# Reading a nanobody interface one mutation at a time

The target is a DUF4440 domain-containing protein from a nematode, and the binder is a nanobody.

Target sequence: MADGVQTAQIITEEVNGGGEWAFERGSYHLDGTKGRESGAYLQIWKKVDGVWLIHNDCFNVIKNAC

Starting nanobody, the first parent: EVQLQESGGGLVQAGGSLRLSCAASGSTFVILNAGWYRQAPGKQREVVAVIMASGLGSYVDSVKGRFTISRDNAKNTVYLQMNSLKPEDTAVYYCNVAVIAGRRYEEWGKGTLVTVSS

In silico complex, binder last:
């Protein structure tokens, strides 16, 4: 059943940074039982004792033109 | 809600290897970032490895060169390959994922015990 089959993608668009800071941004696409959703994410990473840890993130939904 | 199922723990001799798996299931979601954490008796839970959505991983110094975090987005599964295990690696290992599934939230696994005998 095609409408009940989960389709999920995450696509990294950029990873960049300097020193102890980095970010990753990209898009995501969900197509499943709750309809279609696409959006963008941004994650900010900080290096703490040699390990990159999430510092902040955000995302927003960008509806398809349908 | 997204549910996590960890597997691959057990008893192994020092110098041995284990592969932990964290399979995520549920209705329509993506995993942003994920990580493996561990808690030894009498200690606080500590980060072991983290993997970004891009697949880039980072590690606490005590496991660098021995552990590798990876992910398979098609299977919604996160792995921790643990080589050259030491008794000091004995702990309950927990998977953590950050997901988008209508909203952004984090989920934790129940933990899988790894015991490394000398």
């Amino acid at each position: 059943m095609a409408d009940g089959v989960q389709t999920a993608q995450i696509i990294t668009e950029e990873v960049n940074g300097g020193g102890e800071w980095a970010f990753e941004r990209g898009s995501y696409h969900l197509d499943g039982t709750k309809g279609r959703e696409s959006g963008a994410y941004l994650q900010i990473w900080k290096k703490v004792d040699g390990v990159w840890l999430i510092h902040n993130d955000c995302f927003n939904v960008i509806k398809n033109a349908c | 809600e997204v549910q996590l199922q960890e597997s691959g723990g057990g008893l192994v001799q020092a110098g041995g290897s284990l592969r932990l798996s964290c399979a995520a299931s549920g209705s329509t979601f993506v995993i942003l970032n994920a990580g493996w954490y561990r808690q030894a008796p009498g200690k606080q839970r500590e980060v072991v490895a983290v993997i970004m959505a891009s697949g880039l991983g980072s590690y606490v110094d005590s496991v660098k060169g021995r552990f590798t975090i990876s992910r398979d987005n098609a299977k919604n599964t996160v792995y921790l390959q643990m080589n050259s295990l030491k008794p000091e690696d004995t702990a309950v290992y927990y998977c953590n994922v950050a997901v988008i599934a209508g909203r952004r939230y984090e989920e934790w696994g129940k933990g899988t015990l790894v015991t490394v005998s000398s």

Every structure and every outcome below is a model's prediction; nothing here was measured in a lab. Residues are numbered sequentially along each chain as shown.

## 1. Positions 30, 31, 54 and 104

Q: Is predicted binding to the target preserved, improved, or reduced following valine 30 to methionine, isoleucine 31 to leucine, serine 54 to asparagine and arginine 104 to tryptophan?

A: Reduced, by a large margin, so the parent stays. In the parent, CDR1's Val30 nestles against target Ala8, Gln9, Tyr28 and Leu30, CDR2's Ser54 hydrogen-bonds with Thr12 and Glu24, and CDR3's Arg104 forms a salt bridge with Asp57. The candidate can't be placed reliably, so its new contacts are unreadable. Tryptophan can't replace arginine's positive charge opposite Asp57, which may be part of the problem, but four mutations arrived together.

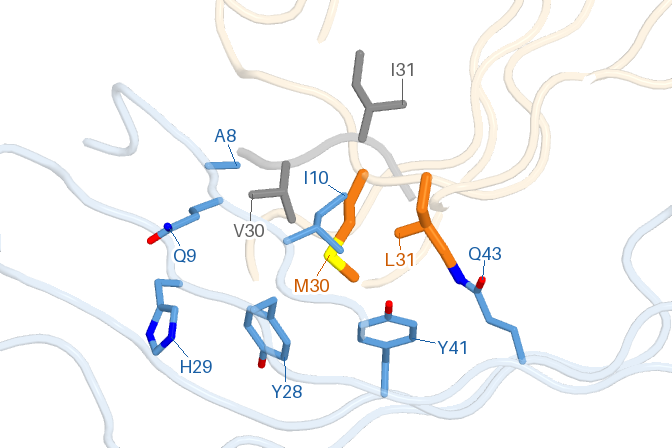
Valine 30 to methionine and isoleucine 31 to leucine, near target Ala8, Gln9, Ile10 and Tyr28 (old side chains gray, new ones orange, target blue). In every panel, a dashed line is a polar contact in that particular model; a bond that most other predictions lack is treated as absent in the text.

## 2. Positions 28, 50, 100 and 104

Q: Does combining threonine 28 to asparagine, valine 50 to methionine, isoleucine 100 to glutamate and arginine 104 to lysine make this binder a better one, as modelled?

A: No, a much worse one, and the parent is unchanged. Lys104 keeps the salt bridge with target Asp57, Met50 still rests on Trp45, and Asn28 swaps side-chain contact with Gln6 for a backbone hydrogen bond. The clearest warning is in CDR3: Glu100 still touches Tyr28 and Phe59, but now lies near the target's Glu37. Two negative charges repel, so this mutation is a likely contributor, though not an isolated one.

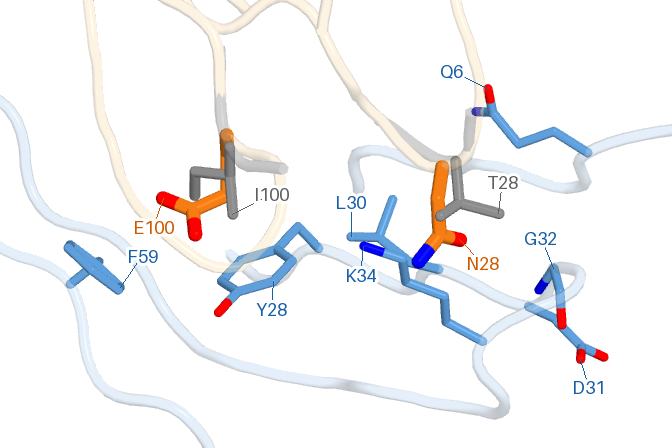
Threonine 28 to asparagine and isoleucine 100 to glutamate, with target Gln6, Tyr28 and Phe59.

## 3. Position 54

Q: Tighter or looser predicted binding after serine 54 to alanine, in CDR2?

A: Neither, really; the parent stays. Serine's side chain hydrogen-bonds with target Glu24, and alanine gives that up. What remains is contact with Thr12 and the backbone's hydrogen bonds to Thr12 and Glu24, which don't depend on the side chain. The inference is that serine's own hydrogen bond adds little here.

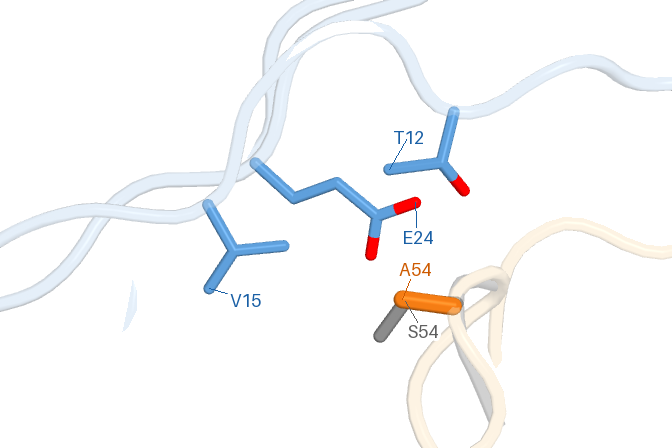
Serine 54 to alanine, beside target Thr12, Val15 and Glu24.

## 4. Positions 31 and 100

Q: Relative to the parent, is the candidate with isoleucine 31 to threonine and isoleucine 100 to tyrosine a tighter or a looser binder of the target, by prediction?

A: Much looser, so the parent holds its place. The whole binder shifts. Thr31 gains a hydrogen bond to the backbone of target Ile10, but CDR3's residue 100 leaves Tyr28 and Phe59 for Trp45, Ile54 and Asp57, and Val30 loses Ala8 and Gln9. Tyrosine is bulkier than isoleucine and may not fit the original spot, though the pair can't be separated.

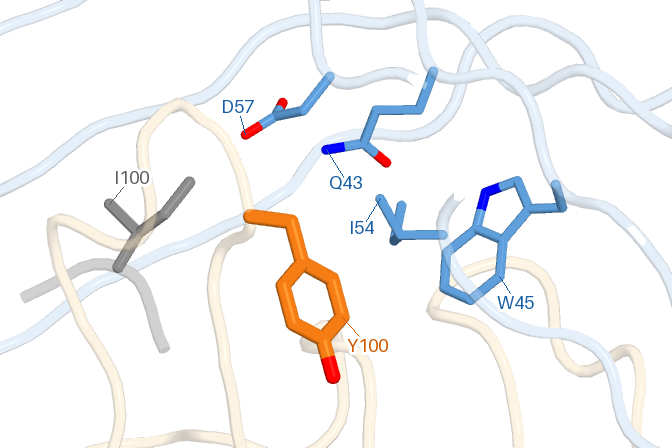
Isoleucine 100 to tyrosine, with the old binder laid onto the new pose, near target Gln43, Trp45, Ile54 and Asp57.

## 5. Positions 100 and 103

Q: Is predicted binding preserved, improved, or reduced following isoleucine 100 to valine and arginine 103 to leucine, both in CDR3?

A: Reduced, and the parent is kept. Val100 touches the same target residues as isoleucine did, Tyr28 and Phe59, while residue 103 only grazes Phe59 before and after. The contact list therefore explains little. One possibility is that valine, being smaller, fills the space less well, but the loss of Arg103's charge came with it.

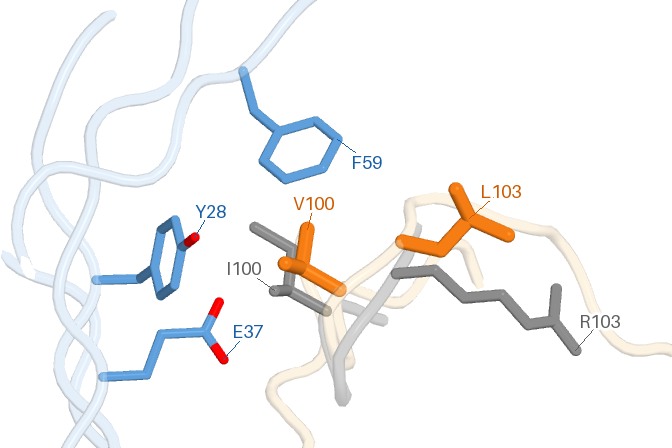
Isoleucine 100 to valine and arginine 103 to leucine, around target Tyr28, Glu37 and Phe59.

## 6. Positions 30 and 53

Q: Does changing valine 30 to phenylalanine and alanine 53 to methionine make this a better binder, as predicted?

A: No, a far worse one; the parent remains. In the parent, Val30 sits among target Ala8, Gln9, Tyr28 and Leu30, while CDR2's Ala53 touches Ile10 and Tyr41. The model finds no trustworthy placement for the candidate, so there are no new contacts to compare. Both replacements are much larger than the originals, and crowding is a reasonable guess.

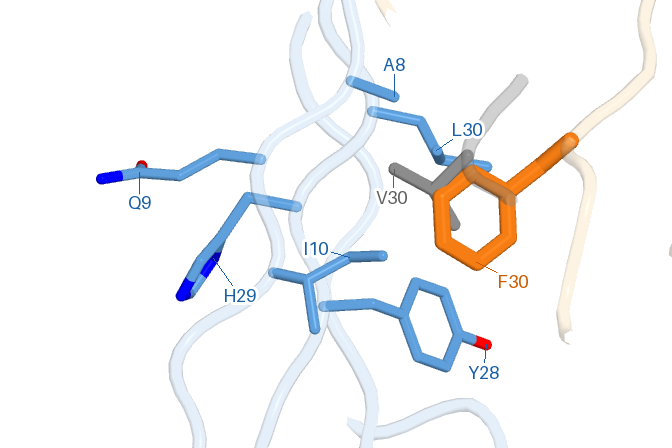
Valine 30 to phenylalanine, with target Ala8, Gln9, Ile10, Tyr28 and Leu30.

## 7. Positions 32, 53, 54 and 104

Q: Tighter or looser predicted binding after leucine 32 to arginine, alanine 53 to valine, serine 54 to tryptophan and arginine 104 to leucine?

A: Looser, by a large margin, and the parent doesn't change. The binding position is again uncertain, so only the parent's contacts can be discussed: Leu32 against target Tyr41, Ala53 against Ile10 and Tyr41, Ser54 with Thr12 and Glu24, and Arg104 paired with Asp57. Leucine at 104 can't form that salt bridge, a plausible cost, but the four effects can't be untangled.

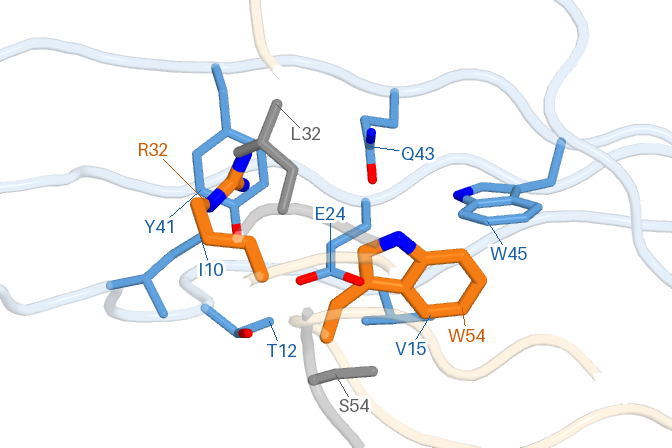
Serine 54 to tryptophan and leucine 32 to arginine, laid onto the earlier design's pose, near target Thr12, Glu24, Tyr41 and Trp45.

## 8. Position 26

Q: Relative to the parent, is the candidate with glycine 26 to threonine, at the start of CDR1, a tighter or a looser binder by prediction?

A: Neither; predicted affinity matches the parent, which stays. Gly26 only skims target Gln6, and Thr26 has no lasting contact at all. Nearby, Thr28 picks up Val5, Thr7 and Ala8 while Val30 gives up Ala8 and Gln9. A residue at the rim probably has little direct influence, and the neighbours' gains and losses may offset each other.

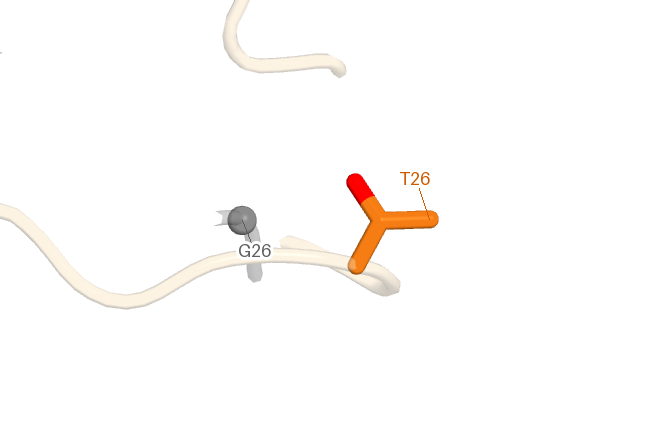
Glycine 26 to threonine, with no target residue close enough to be drawn.

## 9. Position 28

Q: Is predicted binding preserved, improved, or reduced following threonine 28 to arginine, in CDR1?

A: Improved, so Arg28 is carried forward in a new parent. Threonine rested on target Gln6; arginine instead reaches Asp3 and forms a salt bridge with it. Opposite charges attract, which likely explains the gain. It comes despite the loss of Val30's contact with Gln9 and of Ser54's backbone hydrogen bond to Thr12.

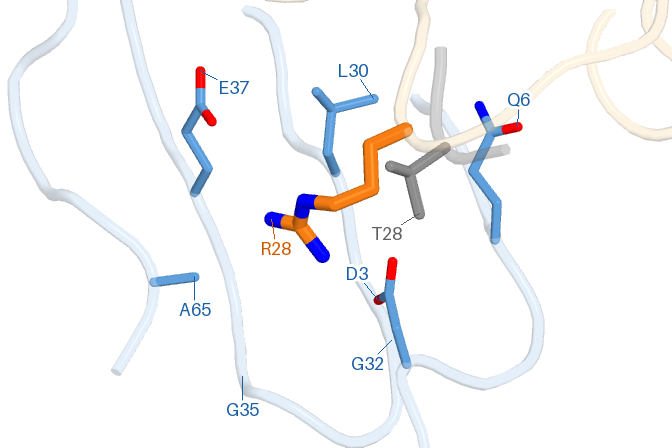
Threonine 28 to arginine, with target Asp3, Gln6 and Leu30.

## 10. Position 59

Q: Does tyrosine 59 to serine, at the edge of CDR2, make the Arg28 parent a better binder, as modelled?

A: No, it's no different, and the parent stays. Both side chains only brush target Asp49, Gly50 and Val51. Nearby, Val47 gains contact with Leu53, and Asp61 forms a backbone-to-backbone hydrogen bond with Asp49, although the two negative charges now lie close together. Tyrosine's large ring seems to earn little at this spot.

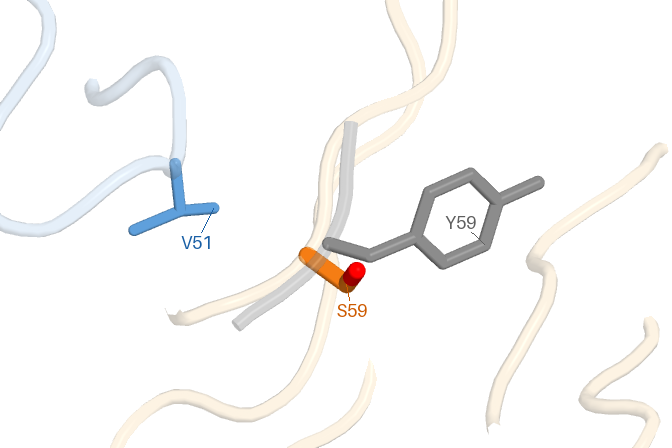
Tyrosine 59 to serine, beside target Val51.

## 11. Positions 59 and 106

Q: Tighter or looser predicted binding after tyrosine 59 to serine together with glutamate 106 to aspartate?

A: Neither, really, so neither mutation is carried forward here. Ser59 behaves as it did in the previous candidate. Residue 106, in CDR3, has no lasting contact with the target in either form, and aspartate keeps glutamate's negative charge, so a small effect is unsurprising. Arg104 loses some contact with target Asp57, without a visible penalty.

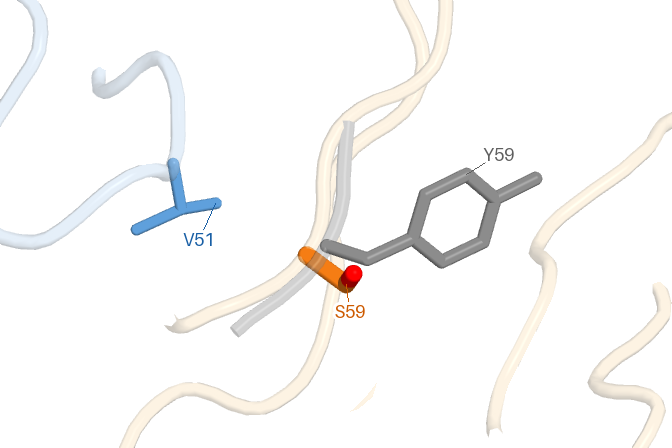
Tyrosine 59 to serine, in the candidate that also carries aspartate 106, near target Val51.

## 12. Positions 30 and 58

Q: Relative to the parent, is the candidate with valine 30 to isoleucine and serine 58 to isoleucine a tighter or a looser binder by prediction?

A: Looser, and the parent is retained. Ile30 gains target Gln9 but loses Leu30. In CDR2, Ser58 touches Val51 and Trp52 and its side chain hydrogen-bonds to Trp52's backbone; Ile58 keeps only the contact with Trp52. Isoleucine has no polar group to make that hydrogen bond, a likely cost, though the change at 30 may also matter.

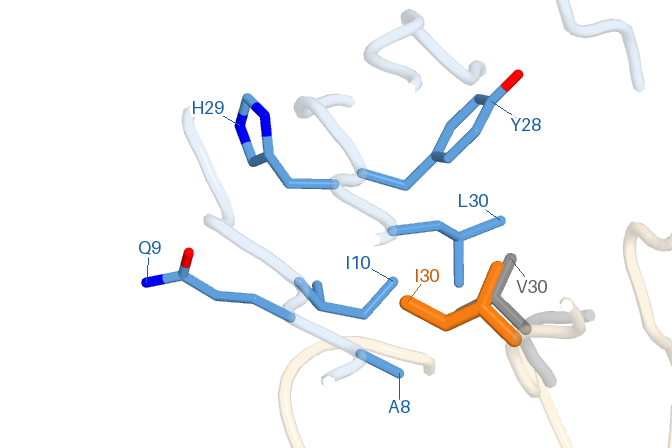
Valine 30 to isoleucine, among target Ala8, Gln9, Ile10, Tyr28 and Leu30.

## 13. Positions 33 and 58

Q: Is predicted binding preserved, improved, or reduced following asparagine 33 to serine and serine 58 to aspartate?

A: Reduced, so the parent stands. CDR1's Ser33 keeps the hydrogen bond with target Gln43 and the contact with Trp45, but loses Ile54. Asp58 preserves all of serine's listed contacts, including the hydrogen bond to Trp52's backbone. Serine's shorter reach at 33 may account for some of the loss; the contacts don't settle how much aspartate adds.

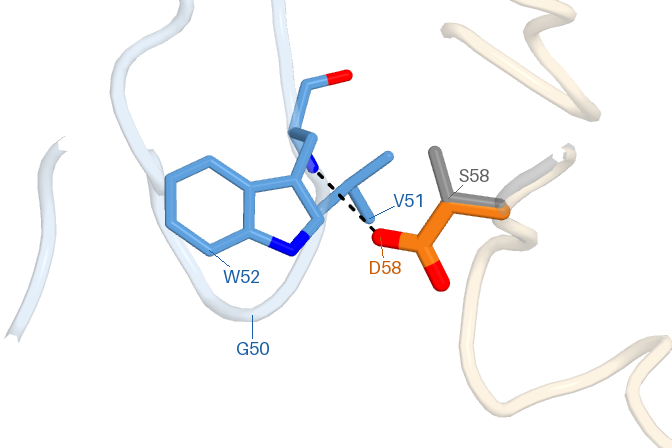
Serine 58 to aspartate, with target Gly50, Val51 and Trp52.

## 14. Positions 32, 50, 52 and 100

Q: Does changing leucine 32 to lysine, valine 50 to leucine, methionine 52 to valine and isoleucine 100 to tryptophan make a better binder, as predicted?

A: No, a far worse one; the parent is untouched. These residues form much of its greasy contact: Leu32 with target Tyr41 and Gln43, Val50 with Trp45 and Val51, Met52 with Trp45 and Trp52, and Ile100 with Tyr28 and Phe59. The candidate has no dependable placement. Lysine puts a charge where leucine was nonpolar, one possible cause among four.

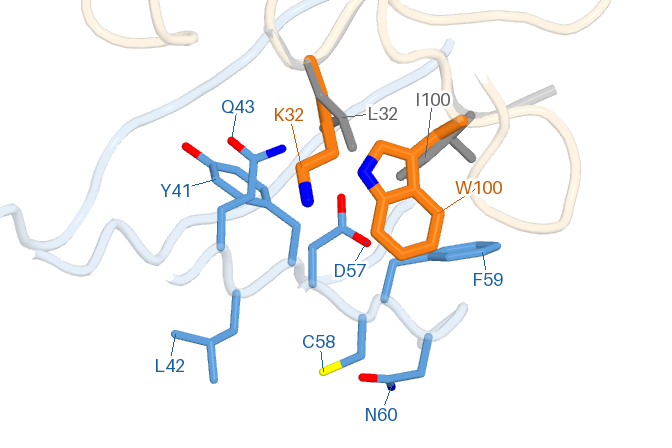
Leucine 32 to lysine and isoleucine 100 to tryptophan, laid onto the earlier design's pose, near target Tyr41, Gln43 and Phe59.

## 15. Position 103

Q: Tighter or looser predicted binding after arginine 103 to asparagine, in CDR3?

A: Neither, really, and the parent keeps Arg103. Arginine only grazes target Phe59, and asparagine does the same. With so little contact to begin with, losing the positive charge apparently costs nothing noticeable.

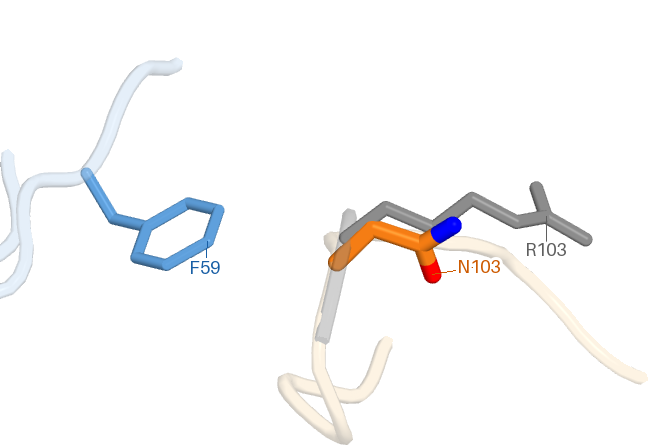
Arginine 103 to asparagine, beside target Phe59.

## 16. Positions 54, 59, 102 and 106

Q: Relative to the parent, is the candidate with serine 54 to tyrosine, tyrosine 59 to serine, glycine 102 to histidine and glutamate 106 to aspartate a tighter or a looser binder by prediction?

A: Tighter, and all four mutations enter the new parent. Tyr54 touches target Thr12, Val15 and Glu24, where serine touched only Thr12, and keeps the backbone hydrogen bond to Glu24. In CDR3, Gly102 merely skimmed Phe59; His102 hydrogen-bonds with Glu37. The changes at 59 and 106 made no difference as a pair earlier, so the gain more likely comes from 54, 102 or both.

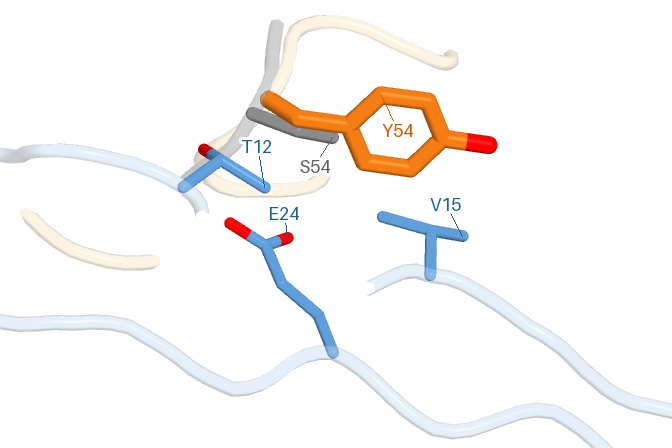
Serine 54 to tyrosine, with target Thr12, Val15 and Glu24.

## 17. Positions 54 and 103

Q: Is predicted binding preserved, improved, or reduced following tyrosine 54 to histidine and arginine 103 to asparagine?

A: Improved, so both are carried forward. His54 keeps tyrosine's contacts with target Thr12, Val15 and Glu24 and adds a side-chain hydrogen bond with Glu24. Histidine can also carry a positive charge, which would suit that acidic partner. Asn103 still only skims Phe59 and was neutral alone in an earlier parent, which points towards His54 without proving it.

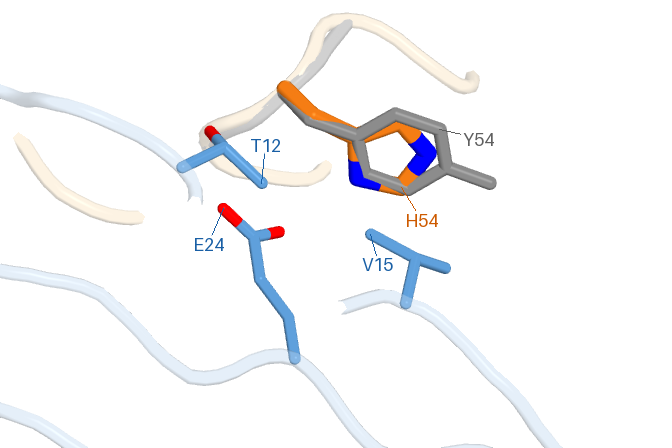
Tyrosine 54 to histidine, beside target Thr12, Val15 and Glu24.

## 18. Positions 30 and 56

Q: Does changing valine 30 to tyrosine and leucine 56 to methionine make this a better binder, as modelled?

A: No, a worse one, and the parent stays. Tyr30 keeps target Ala8 and Ile10 but loses Gln9. In CDR2, Met56 settles against Trp52, which Leu56 only grazed, and His102 loses some contact with Glu37. Tyrosine's bulk may fit poorly where valine sat, though the change at 56 isn't ruled out.

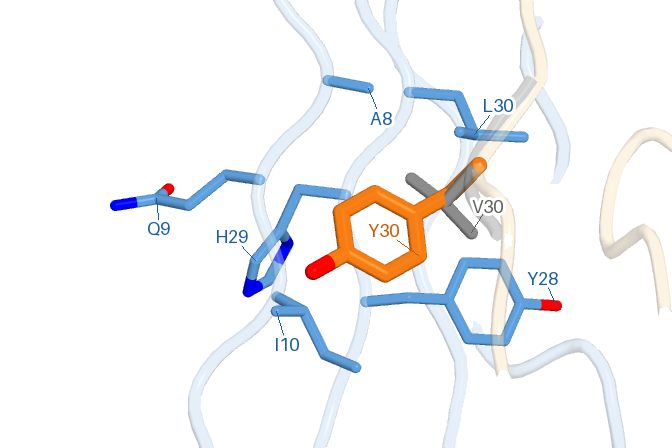
Valine 30 to tyrosine, near target Ala8, Gln9, Ile10, Tyr28 and Leu30.

## The final design

The best design overall is candidate 17, predicted to be far better than the start. It carries Arg28, His54, Ser59, His102, Asn103 and Asp106.

Final nanobody: EVQLQESGGGLVQAGGSLRLSCAASGSRFVILNAGWYRQAPGKQREVVAVIMAHGLGSSVDSVKGRFTISRDNAKNTVYLQMNSLKPEDTAVYYCNVAVIAHNRYDEWGKGTLVTVSS

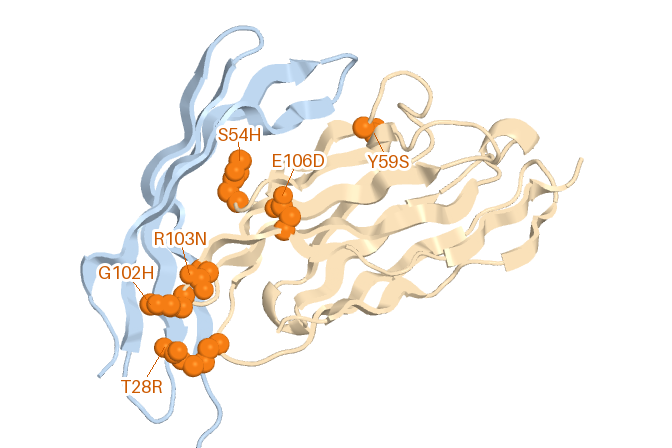
The whole final complex, with the target pale blue, the binder pale orange and the side chains that differ from the start shown as orange spheres.

## What this target wants from a binder

The predictions favor a nonpolar core with polar and charged contacts around it. At position 30, compact valine is the safest choice: methionine, phenylalanine, isoleucine and tyrosine all appear in losing candidates, though never alone. Position 100 favors isoleucine against target Tyr28 and Phe59; valine, tyrosine, tryptophan and glutamate all came with losses, again in company. Leu32, Val50 and Met52 complete the nonpolar surface facing Tyr41, Trp45 and Trp52, and the case for keeping them rests on combined changes.

Around that core, the target's acidic residues reward suitable partners. Arginine at 28 helps on its own, although the final model shows it against Gln6 and Leu30 rather than paired with Asp3, so the source of its benefit is less certain than the benefit itself. Histidine looks favorable at 54, near Glu24, and at 102, near Glu37. Arg104 is best left to pair with Asp57. Small, polar Ser58 and Asn33 also look worth keeping for their hydrogen bonds to Trp52's backbone and to Gln43.

What to avoid is a negative charge near Glu37, extra bulk at 30, and the loss of positive charge at 104, with the caution that none of these was tested in isolation. Positions 26, 59, 103 and 106 are more forgiving, at least for the threonine, serine, asparagine and aspartate tried there, and are reasonable places to change a sequence for other reasons.